# A minibinder against a FeoA-like domain

The starting design was a 75-residue, four-helix minibinder docked against a ferrous iron transporter FeoA-like domain-containing protein from Chloroflexota.

Target: MTLLNAPQDTWLKVIALEGGRNLRARLTQYGLFEGDSVRVVRAAPLRGPLIIEVNGREIALGRRVADKIVVEAKDATGADRPTQ

Starting design: SSGESLEEELAKLSYDLLEGKPISREEYERGVKLAKENPEVIEKVYEKQAKYLKEKGIIVDEEVEEDARRVLFGQ

This is the structural model for those sequences.
């Protein structure tokens, strides 16, 4: 599952950043890392960007970029514990 | 109708949805259709979207506009 296909308003764990070195560098500069919890806040209309939340900040990402961010749903109990 | 009027209509739809205001399914689908039919207009709307998000303090990835263009027209 990727951020593009993820349900909105749901905390998810980032598993992988599937892109070139430049994309991964930009994402980490924005504060988005593998292992982080992320939530899709809303999608801009007309095929616009997704607004996501990670570490208390919001980032707007294009849909093609969002489709390169691999996430997993937490289990039903939220056992995905932030371990820092 | 003028391109400025269409640009204003699509920009308003974009701002309304970014602010979480409800819209009808028909209004949304009409917006997508108009965007596909008017590429020069929608590119201006994408620029306005990015500016709006930056003014709200949202980090906007540098490829957001190109990405949206490719999603709408290339895929």
């Amino acid at each position: 599952m990727t951020l593009l296909n993820a349900p909105q308003d749901t905390w998810l764990k980032v598993i992988a950043l599937e892109g070139g070195r430049n994309l991964r560098a930009r994402l980490t500069q924005y504060g988005l890392f593998e292992g982080d919890s992320v939530r899709v806040v809303r999608a801009a209309p007309l095929r616009g960007p997704l607004i996501i939340e990670v570490n208390g900040r919001e980032i707007a990402l294009g849909r093609r970029v969002a489709d390169k961010i691999v996430v997993e749903a937490k289990d039903a109990t939220g056992a995905d514990r932030p371990t820092q | 109708s003028s391109g400025e009027s269409l640009e204003e209509e699509l920009a308003k739809l974009s701002y309304d949805l970014l602010e979480g205001k409800p819209i009808s399914r028909e209004e949304y689908e009409r917006g997508v259709k108009l965007a596909k039919e008017n590429p020069e207009v929608i590119e201006k709307v994408y620029e306005k979207q990015a500016k709006y998000l930056k003014e709200k303090g949202i980090i906007v990835d540098e490829e957001v506009e190109e990405d949206a263009r490719r999603v709408l027209f290339g895929q």

The binder's first three helices surrounded a target loop carrying Pro45 and Leu46. Binder Ile59 and Asp61 made backbone hydrogen bonds with the target strand at Glu58 and Ala60, while binder Asp61, Glu62 and Glu63 formed salt bridges with target Arg26. The fourth helix lay against target Arg47 and Gly62 to Val65.

All structures and binding effects here were computed, and however plausible, none was measured. Each variant was built on the parent sequence, meaning the best design up to that point, and compared with it.

## G31A+A68S+V71T

Placed in the starting design, G31A+A68S+V71T seemed favorable to predicted binding and became the parent sequence. Binder Ala31 only grazed target Leu46, as glycine had, and Ser68 added a faint contact with target Pro49. Thr71 kept valine's contacts with target Arg47 and Arg63 but left Arg64. Binder Tyr28 gained a hydrogen bond to the target's Leu46 backbone. Alanine may have steadied helix 2, and hydroxyls may suit the arginine-rich surface, but the effects could not be separated.

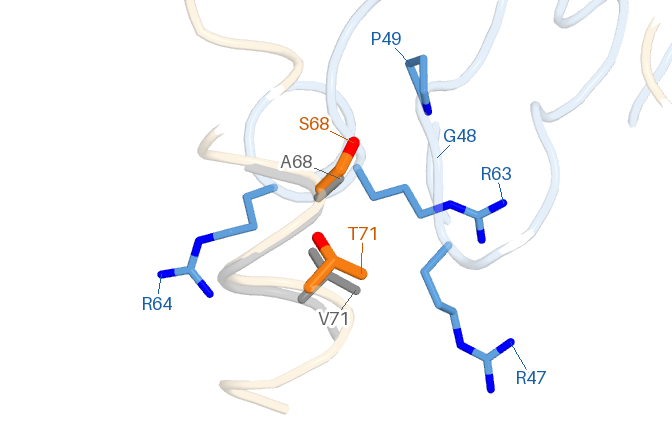
V71T and A68S near target Arg47, Pro49, Arg63 and Arg64, with old side chains gray, new ones orange and target residues blue. Dashes in these pictures mark polar contacts in a single prediction; the discussion ignores those that don't recur across predictions.

## L13H+L18I+E62M

L13H+L18I+E62M appeared highly detrimental to predicted binding, and no reliable complex emerged. In the parent, binder Leu13 and Leu18 covered target Ala44 to Leu46, and Glu62 paired with target Arg26. A polar histidine against the hydrophobic loop and the loss of an acid were both plausible costs.

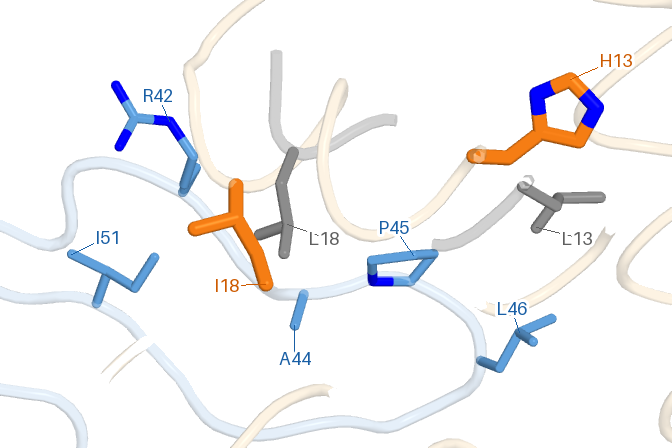
L18I and L13H beside target Arg42, Ala44, Pro45 and Leu46.

## V45D+L53I

The binder with V45D+L53I was predicted to fall far short of the parent, and its placement was uncertain. Binder Val45 had lightly touched target Leu46, and Leu53 had rested on target Ile51. Aspartate brought charge to a greasy site, while isoleucine's branch near the backbone may have fitted poorly.

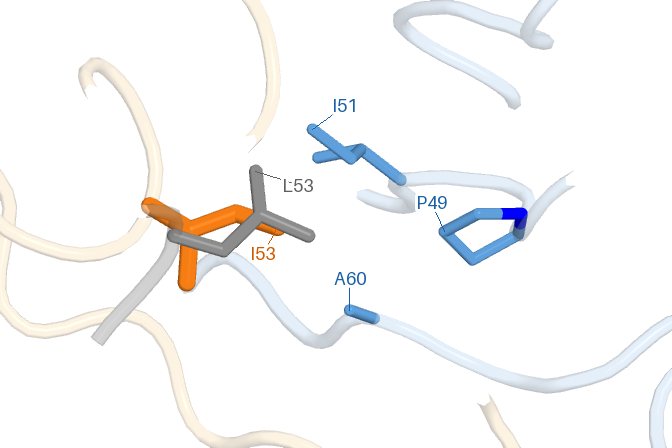
L53I near target Pro49, Ile51 and Ala60.

## I58K+D61E+D67E

In our computational screen, I58K+D61E+D67E was predicted to weaken binding sharply, leaving no dependable pose. Binder Ile58 had covered target Ile51 and Glu58 to Ala60. Binder Asp61 had engaged target Arg26 and Tyr30, and Asp67 had hydrogen-bonded to the target backbone from Arg63 to Val65. Glutamate keeps the charge but adds a carbon, which may have spoiled these geometries.

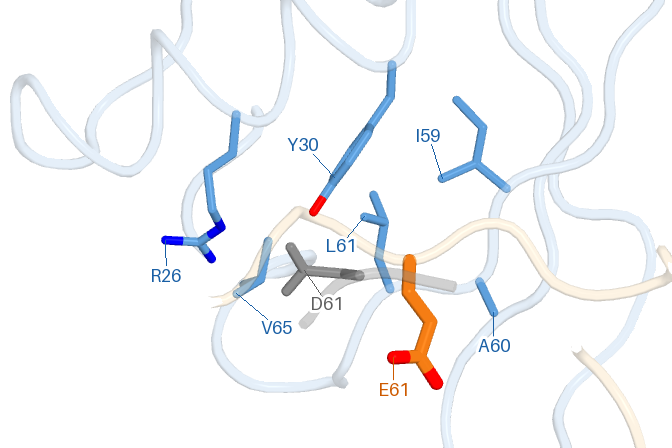
D61E laid onto the parent's pose, near target Arg26, Tyr30 and Ala60.

## E63D+S68E+R70M

In the parent sequence, E63D+S68E+R70M seemed very unfavorable to predicted binding, with no trustworthy docking. Binder Glu63 had paired with target Arg26, and Arg70 had leaned on target Arg64. Binder Ser68 had sat close to target Arg47, Gly48 and Pro49, where glutamate may have lacked room.

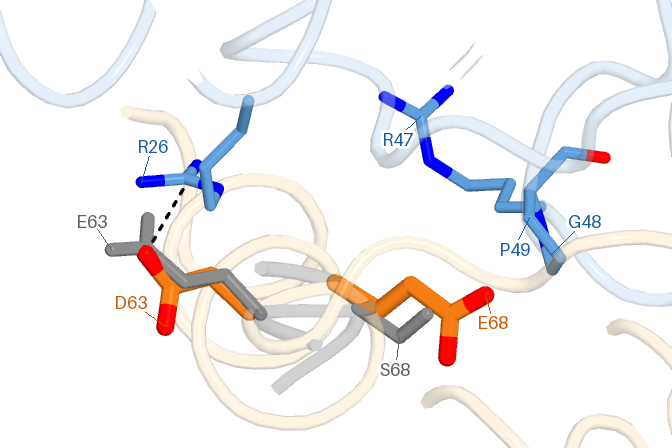
E63D and S68E with target Arg26, Arg47, Gly48 and Pro49.

## L17F+E62P+S68A

L17F+E62P+S68A appeared detrimental to modelled binding. Binder Phe17 still met target Pro45, but Pro62 lost glutamate's salt bridge to target Arg26 and the backbone hydrogen bond to target Tyr30. Proline has neither a charge nor an amide hydrogen. Ala68 lost serine's light touch on target Pro49, and binder Tyr28's hydrogen bond also disappeared.

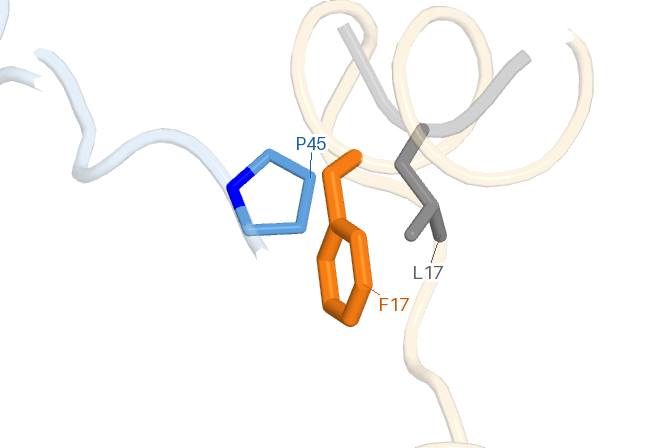
L17F beside target Pro45.

## V45Y+E63D

The binder with V45Y+E63D was expected to underperform the parent. Binder Tyr45 reached further than valine, pressing on target Leu46 and hydrogen-bonding to the target's Pro45 backbone. However, binder Tyr28 and Ile42 each lost an interaction with that leucine, suggesting that the ring displaced its neighbors. Asp63 kept the salt bridge to target Arg26 but packed less than glutamate.

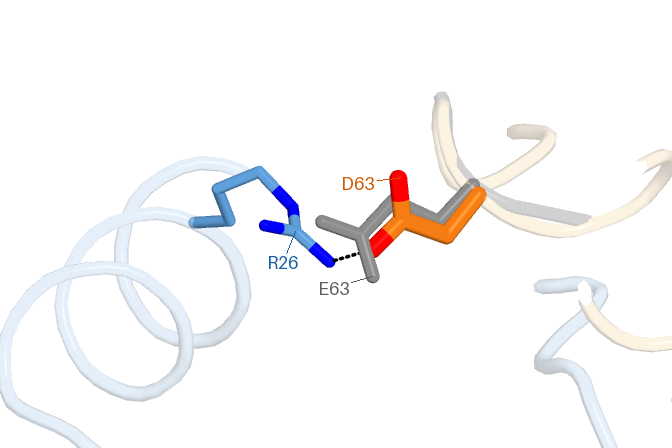
E63D beside target Arg26.

## S14L+L17T

S14L+L17T was predicted to weaken binding. Binder Leu14 turned a marginal contact with target Pro45 into a full one, and Thr17 stayed on that proline. Yet binder Leu18 lost Pro45 and Tyr28 lost its hydrogen bond, so the pocket may have been rearranged at a net cost.

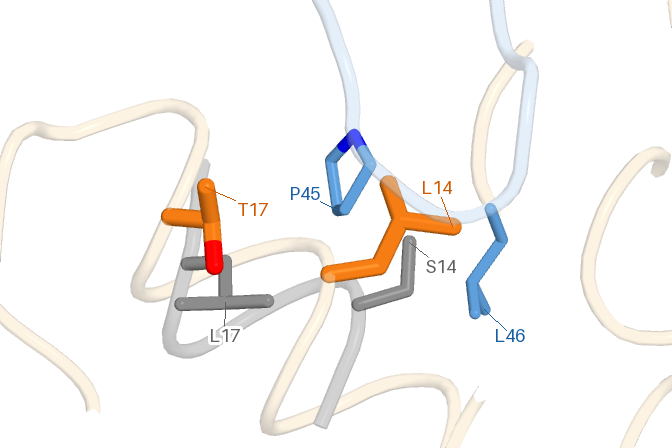
L17T and S14L near target Pro45 and Leu46.

## A31G+S68A+R70K

A31G+S68A+R70K seemed unfavorable to computed binding. Binder Lys70 stayed against the like-charged target Arg64, as arginine had. The other two mutations restored starting residues, and binder Ala68 no longer brushed target Pro49. Binder Tyr28's hydrogen bond and Leu18's contact with target Pro45 vanished, consistent with Ala31, Ser68 or both having supported the fit.

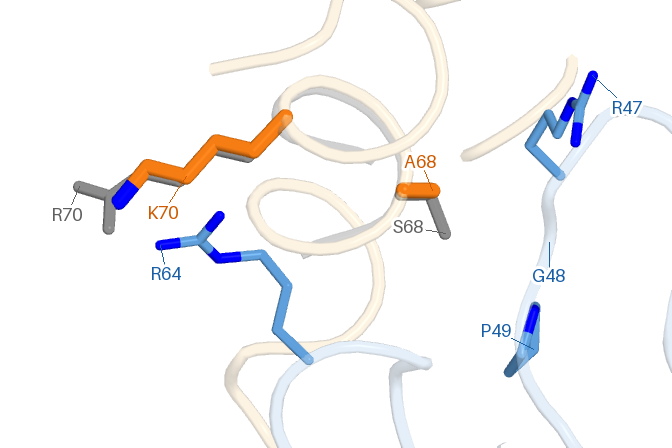
R70K and S68A near target Arg47, Gly48, Pro49 and Arg64.

## L17V+A31L+L53S

L17V+A31L+L53S appeared severely detrimental to predicted binding. Binder Val17 still reached target Pro45, and Leu31 gained no more contact with target Leu46 than alanine had. Ser53 abandoned target Ile51, probably being too short and polar to cover it. Binder Glu62 also lost its hydrogen bond to target Tyr30.

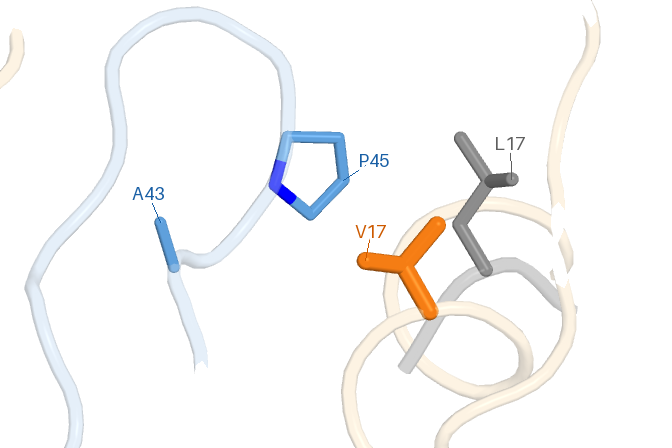
L17V near target Ala43 and Pro45.

## L18F+D67F+Q75L

The binder with L18F+D67F+Q75L was predicted to trail the parent badly, and could not be placed reliably. Binder Leu18 had fitted against target Ala44 and Pro45, whereas Gln75 had scarcely reached target Arg64. Phenylalanine at binder position 67 could not supply aspartate's hydrogen bonds to the target backbone, a likely contributor.

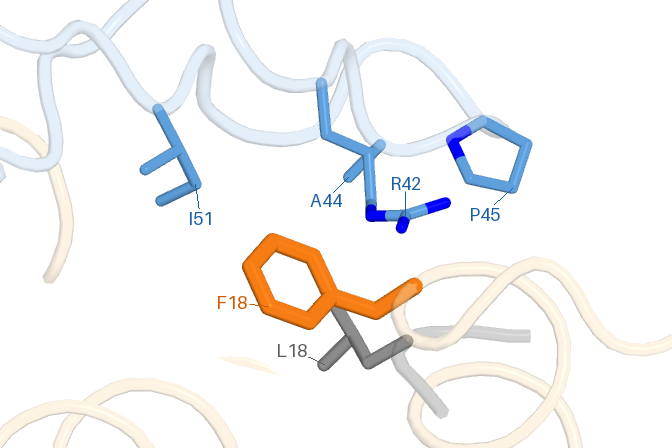
L18F among target Arg42, Ala44, Pro45 and Ile51.

## V32M+R70K

In our screen, V32M+R70K was predicted to strengthen binding, and it became the parent sequence. Binder Val32 had only skimmed target Leu46 and Arg47, while the longer, flexible methionine settled against both. Lys70 kept its packing on target Arg64, now without the close approach of like charges. Binder Ser14 gained contact with target Pro45, and Val64 left target Leu61. R70K had already featured in a weaker variant, so methionine was the likelier contributor, though it was not tested alone.

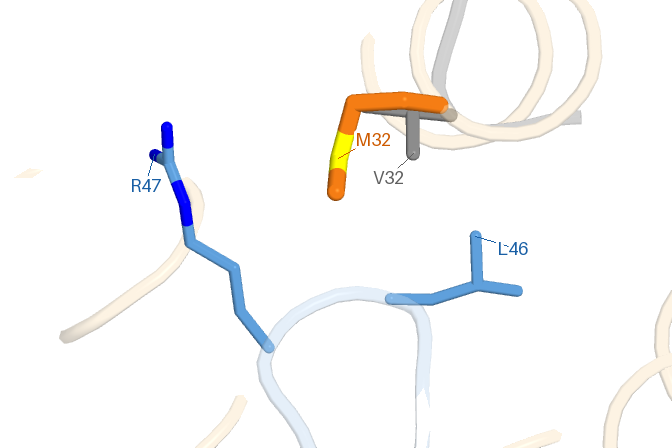
V32M beside target Leu46 and Arg47.

## E37K+I58V+R69M

Placed in the new parent, E37K+I58V+R69M seemed highly unfavorable to predicted binding and gave no convincing complex. Binder Glu37 and Arg69 had made no lasting target contact. Binder Ile58 had lain along target Glu58 to Ala60, where valine would offer one carbon less.

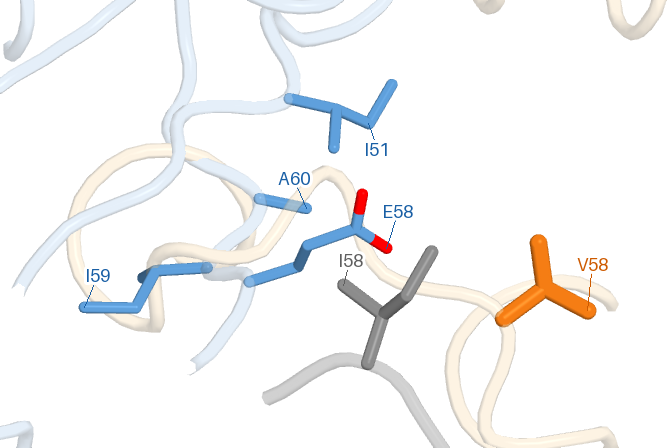
I58V overlaid on the parent's pose, with target Ile51, Glu58, Ile59 and Ala60.

## S2Y+K51E+I58V

S2Y+K51E+I58V appeared strongly detrimental to modelled binding, again with an unresolved pose. Binder Ser2 and Lys51 had not engaged the target consistently. I58V was thus the only interface mutation in two variants with different companions, suggesting that isoleucine's full length mattered on the target strand.

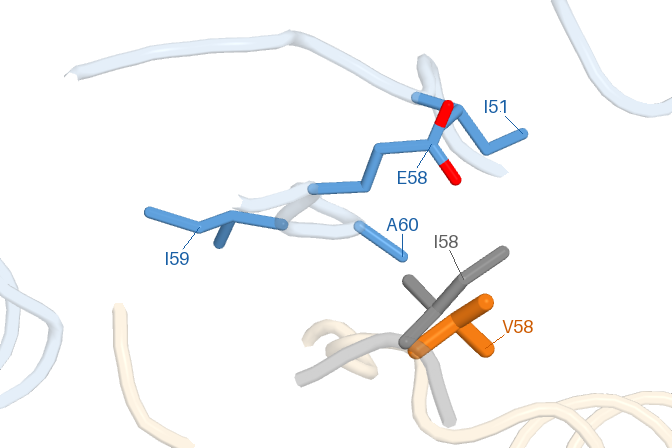
I58V laid onto the parent's pose, beside target Ile51 and Glu58 to Ala60.

## L18Y+A31V

The binder with L18Y+A31V was predicted to underperform the parent by a wide margin. Binder Tyr18 kept the backbone hydrogen bond to target Arg42, but traded target Ala44 and Pro45 for Arg42 and Ile51. Val31, like alanine, hardly met target Leu46. Binder Ser14 and Tyr28 lost packing on the target loop, so the added bulk may have pried the pocket open.

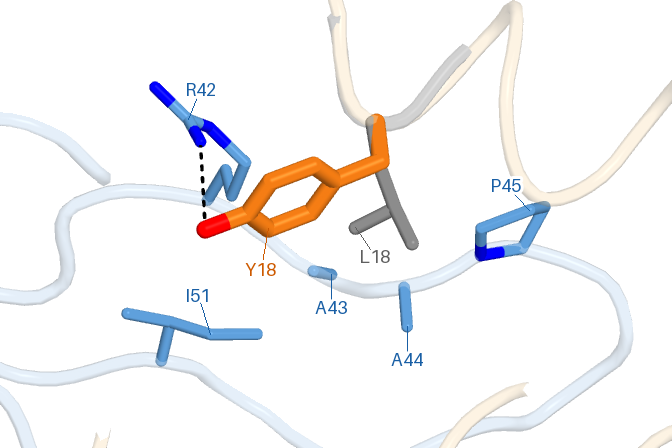
L18Y near target Arg42, Ala44, Pro45 and Ile51.

## I23V+R25E+I42M

I23V+R25E+I42M was predicted to strengthen binding and was carried forward as the parent sequence. Binder Met42 rested on target Leu46, as isoleucine had. Binder positions 23 and 25 had no stable target contact before or after, and Met32 lost target Arg47. The contacts did not explain the gain.

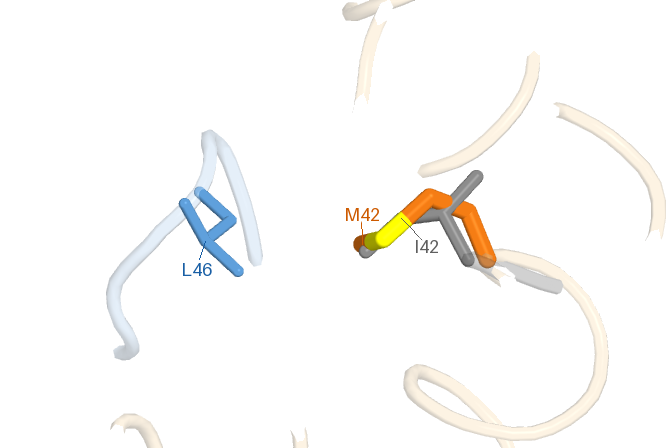
I42M beside target Leu46.

## L18R+K36P+L53F

L18R+K36P+L53F seemed very unfavorable to computed binding. Binder Arg18 gave up leucine's hold on target Ala44 and Pro45 and merely brushed target Arg42. Pro36 removed a lysine near the like-charged target Arg47, but put a helix breaker in helix 2. Phe53 extended leucine's contact from target Ile51 to Pro49 and Ala60, which apparently did not offset the losses, including binder Tyr28's grip on target Leu46.

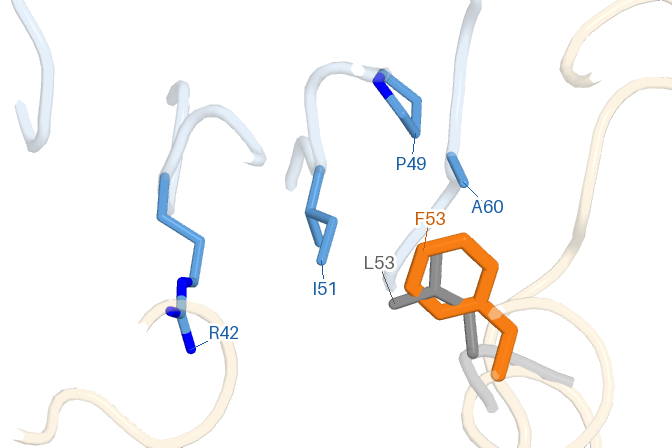
L53F among target Pro49, Ile51 and Ala60.

## L17V+Y46N+T71E

L17V+Y46N+T71E appeared detrimental to predicted binding. Binder Glu71 added a salt bridge to target Arg63, and Val17 stayed on target Pro45. The shorter Asn46, however, lost tyrosine's hydrogen bond to the target's Leu46 backbone and its contact with target Gly48. Binder Gln49 and Asp67 also each lost a hydrogen bond to the target backbone. These losses probably outweighed the new charge pair.

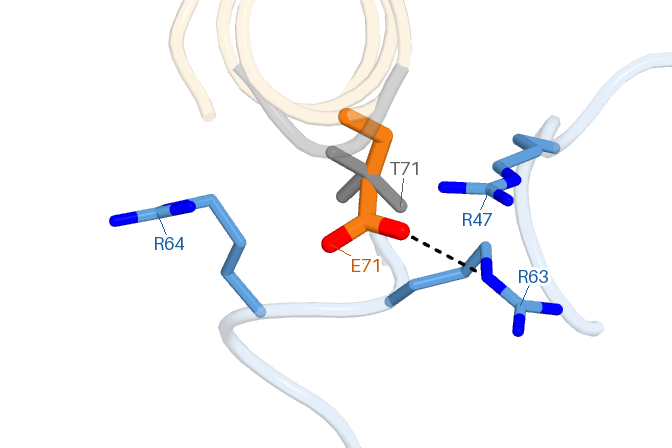
T71E near target Arg47, Arg63 and Arg64.

## The final design

The best design combined G31A+A68S+V71T, V32M+R70K and I23V+R25E+I42M. It was predicted to bind far better than the start, with a confidently modelled interface.

Final design: SSGESLEEELAKLSYDLLEGKPVSEEEYERAMKLAKENPEVMEKVYEKQAKYLKEKGIIVDEEVEEDSRKTLFGQ

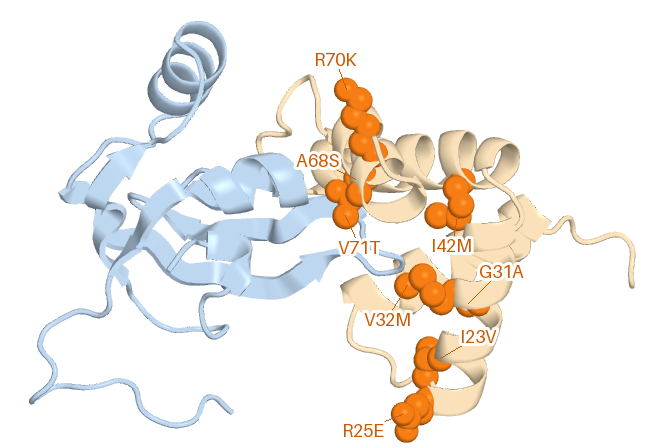
The whole final complex, with the target pale blue, the binder pale orange and side chains differing from the start as orange spheres.

## What the predictions favor

The predictions favored a snug, mostly hydrophobic pocket around target Pro45 and Leu46, built from binder leucines at 10, 13, 17 and 18 and methionines at 32 and 42. Binder Tyr28, Tyr46 and Gln49 supplied hydrogen bonds to that loop's backbone. Small residues were preferred at binder positions 14, 31 and 68.

Along the target strand, the favored arrangement had binder Leu53 and Ile58 covering target Ile51, with backbone pairing through binder Ile59 and Asp61. Target Arg26 was matched by binder Asp61, Glu62 and Glu63. On helix 4, the short acid Asp67 held the target backbone from Arg63 to Val65, with Lys70 and Thr71 against the nearby arginines.

Because mutations came in groups, these single-position preferences are inferences. The predictions argued against replacing binder Leu17, Leu18 or Leu53, shortening Ile58, altering the acids at 61 to 63 and 67, or placing charge or a large ring at binder position 45. New contacts did not pay when they came at the expense of the existing hold on the target loop.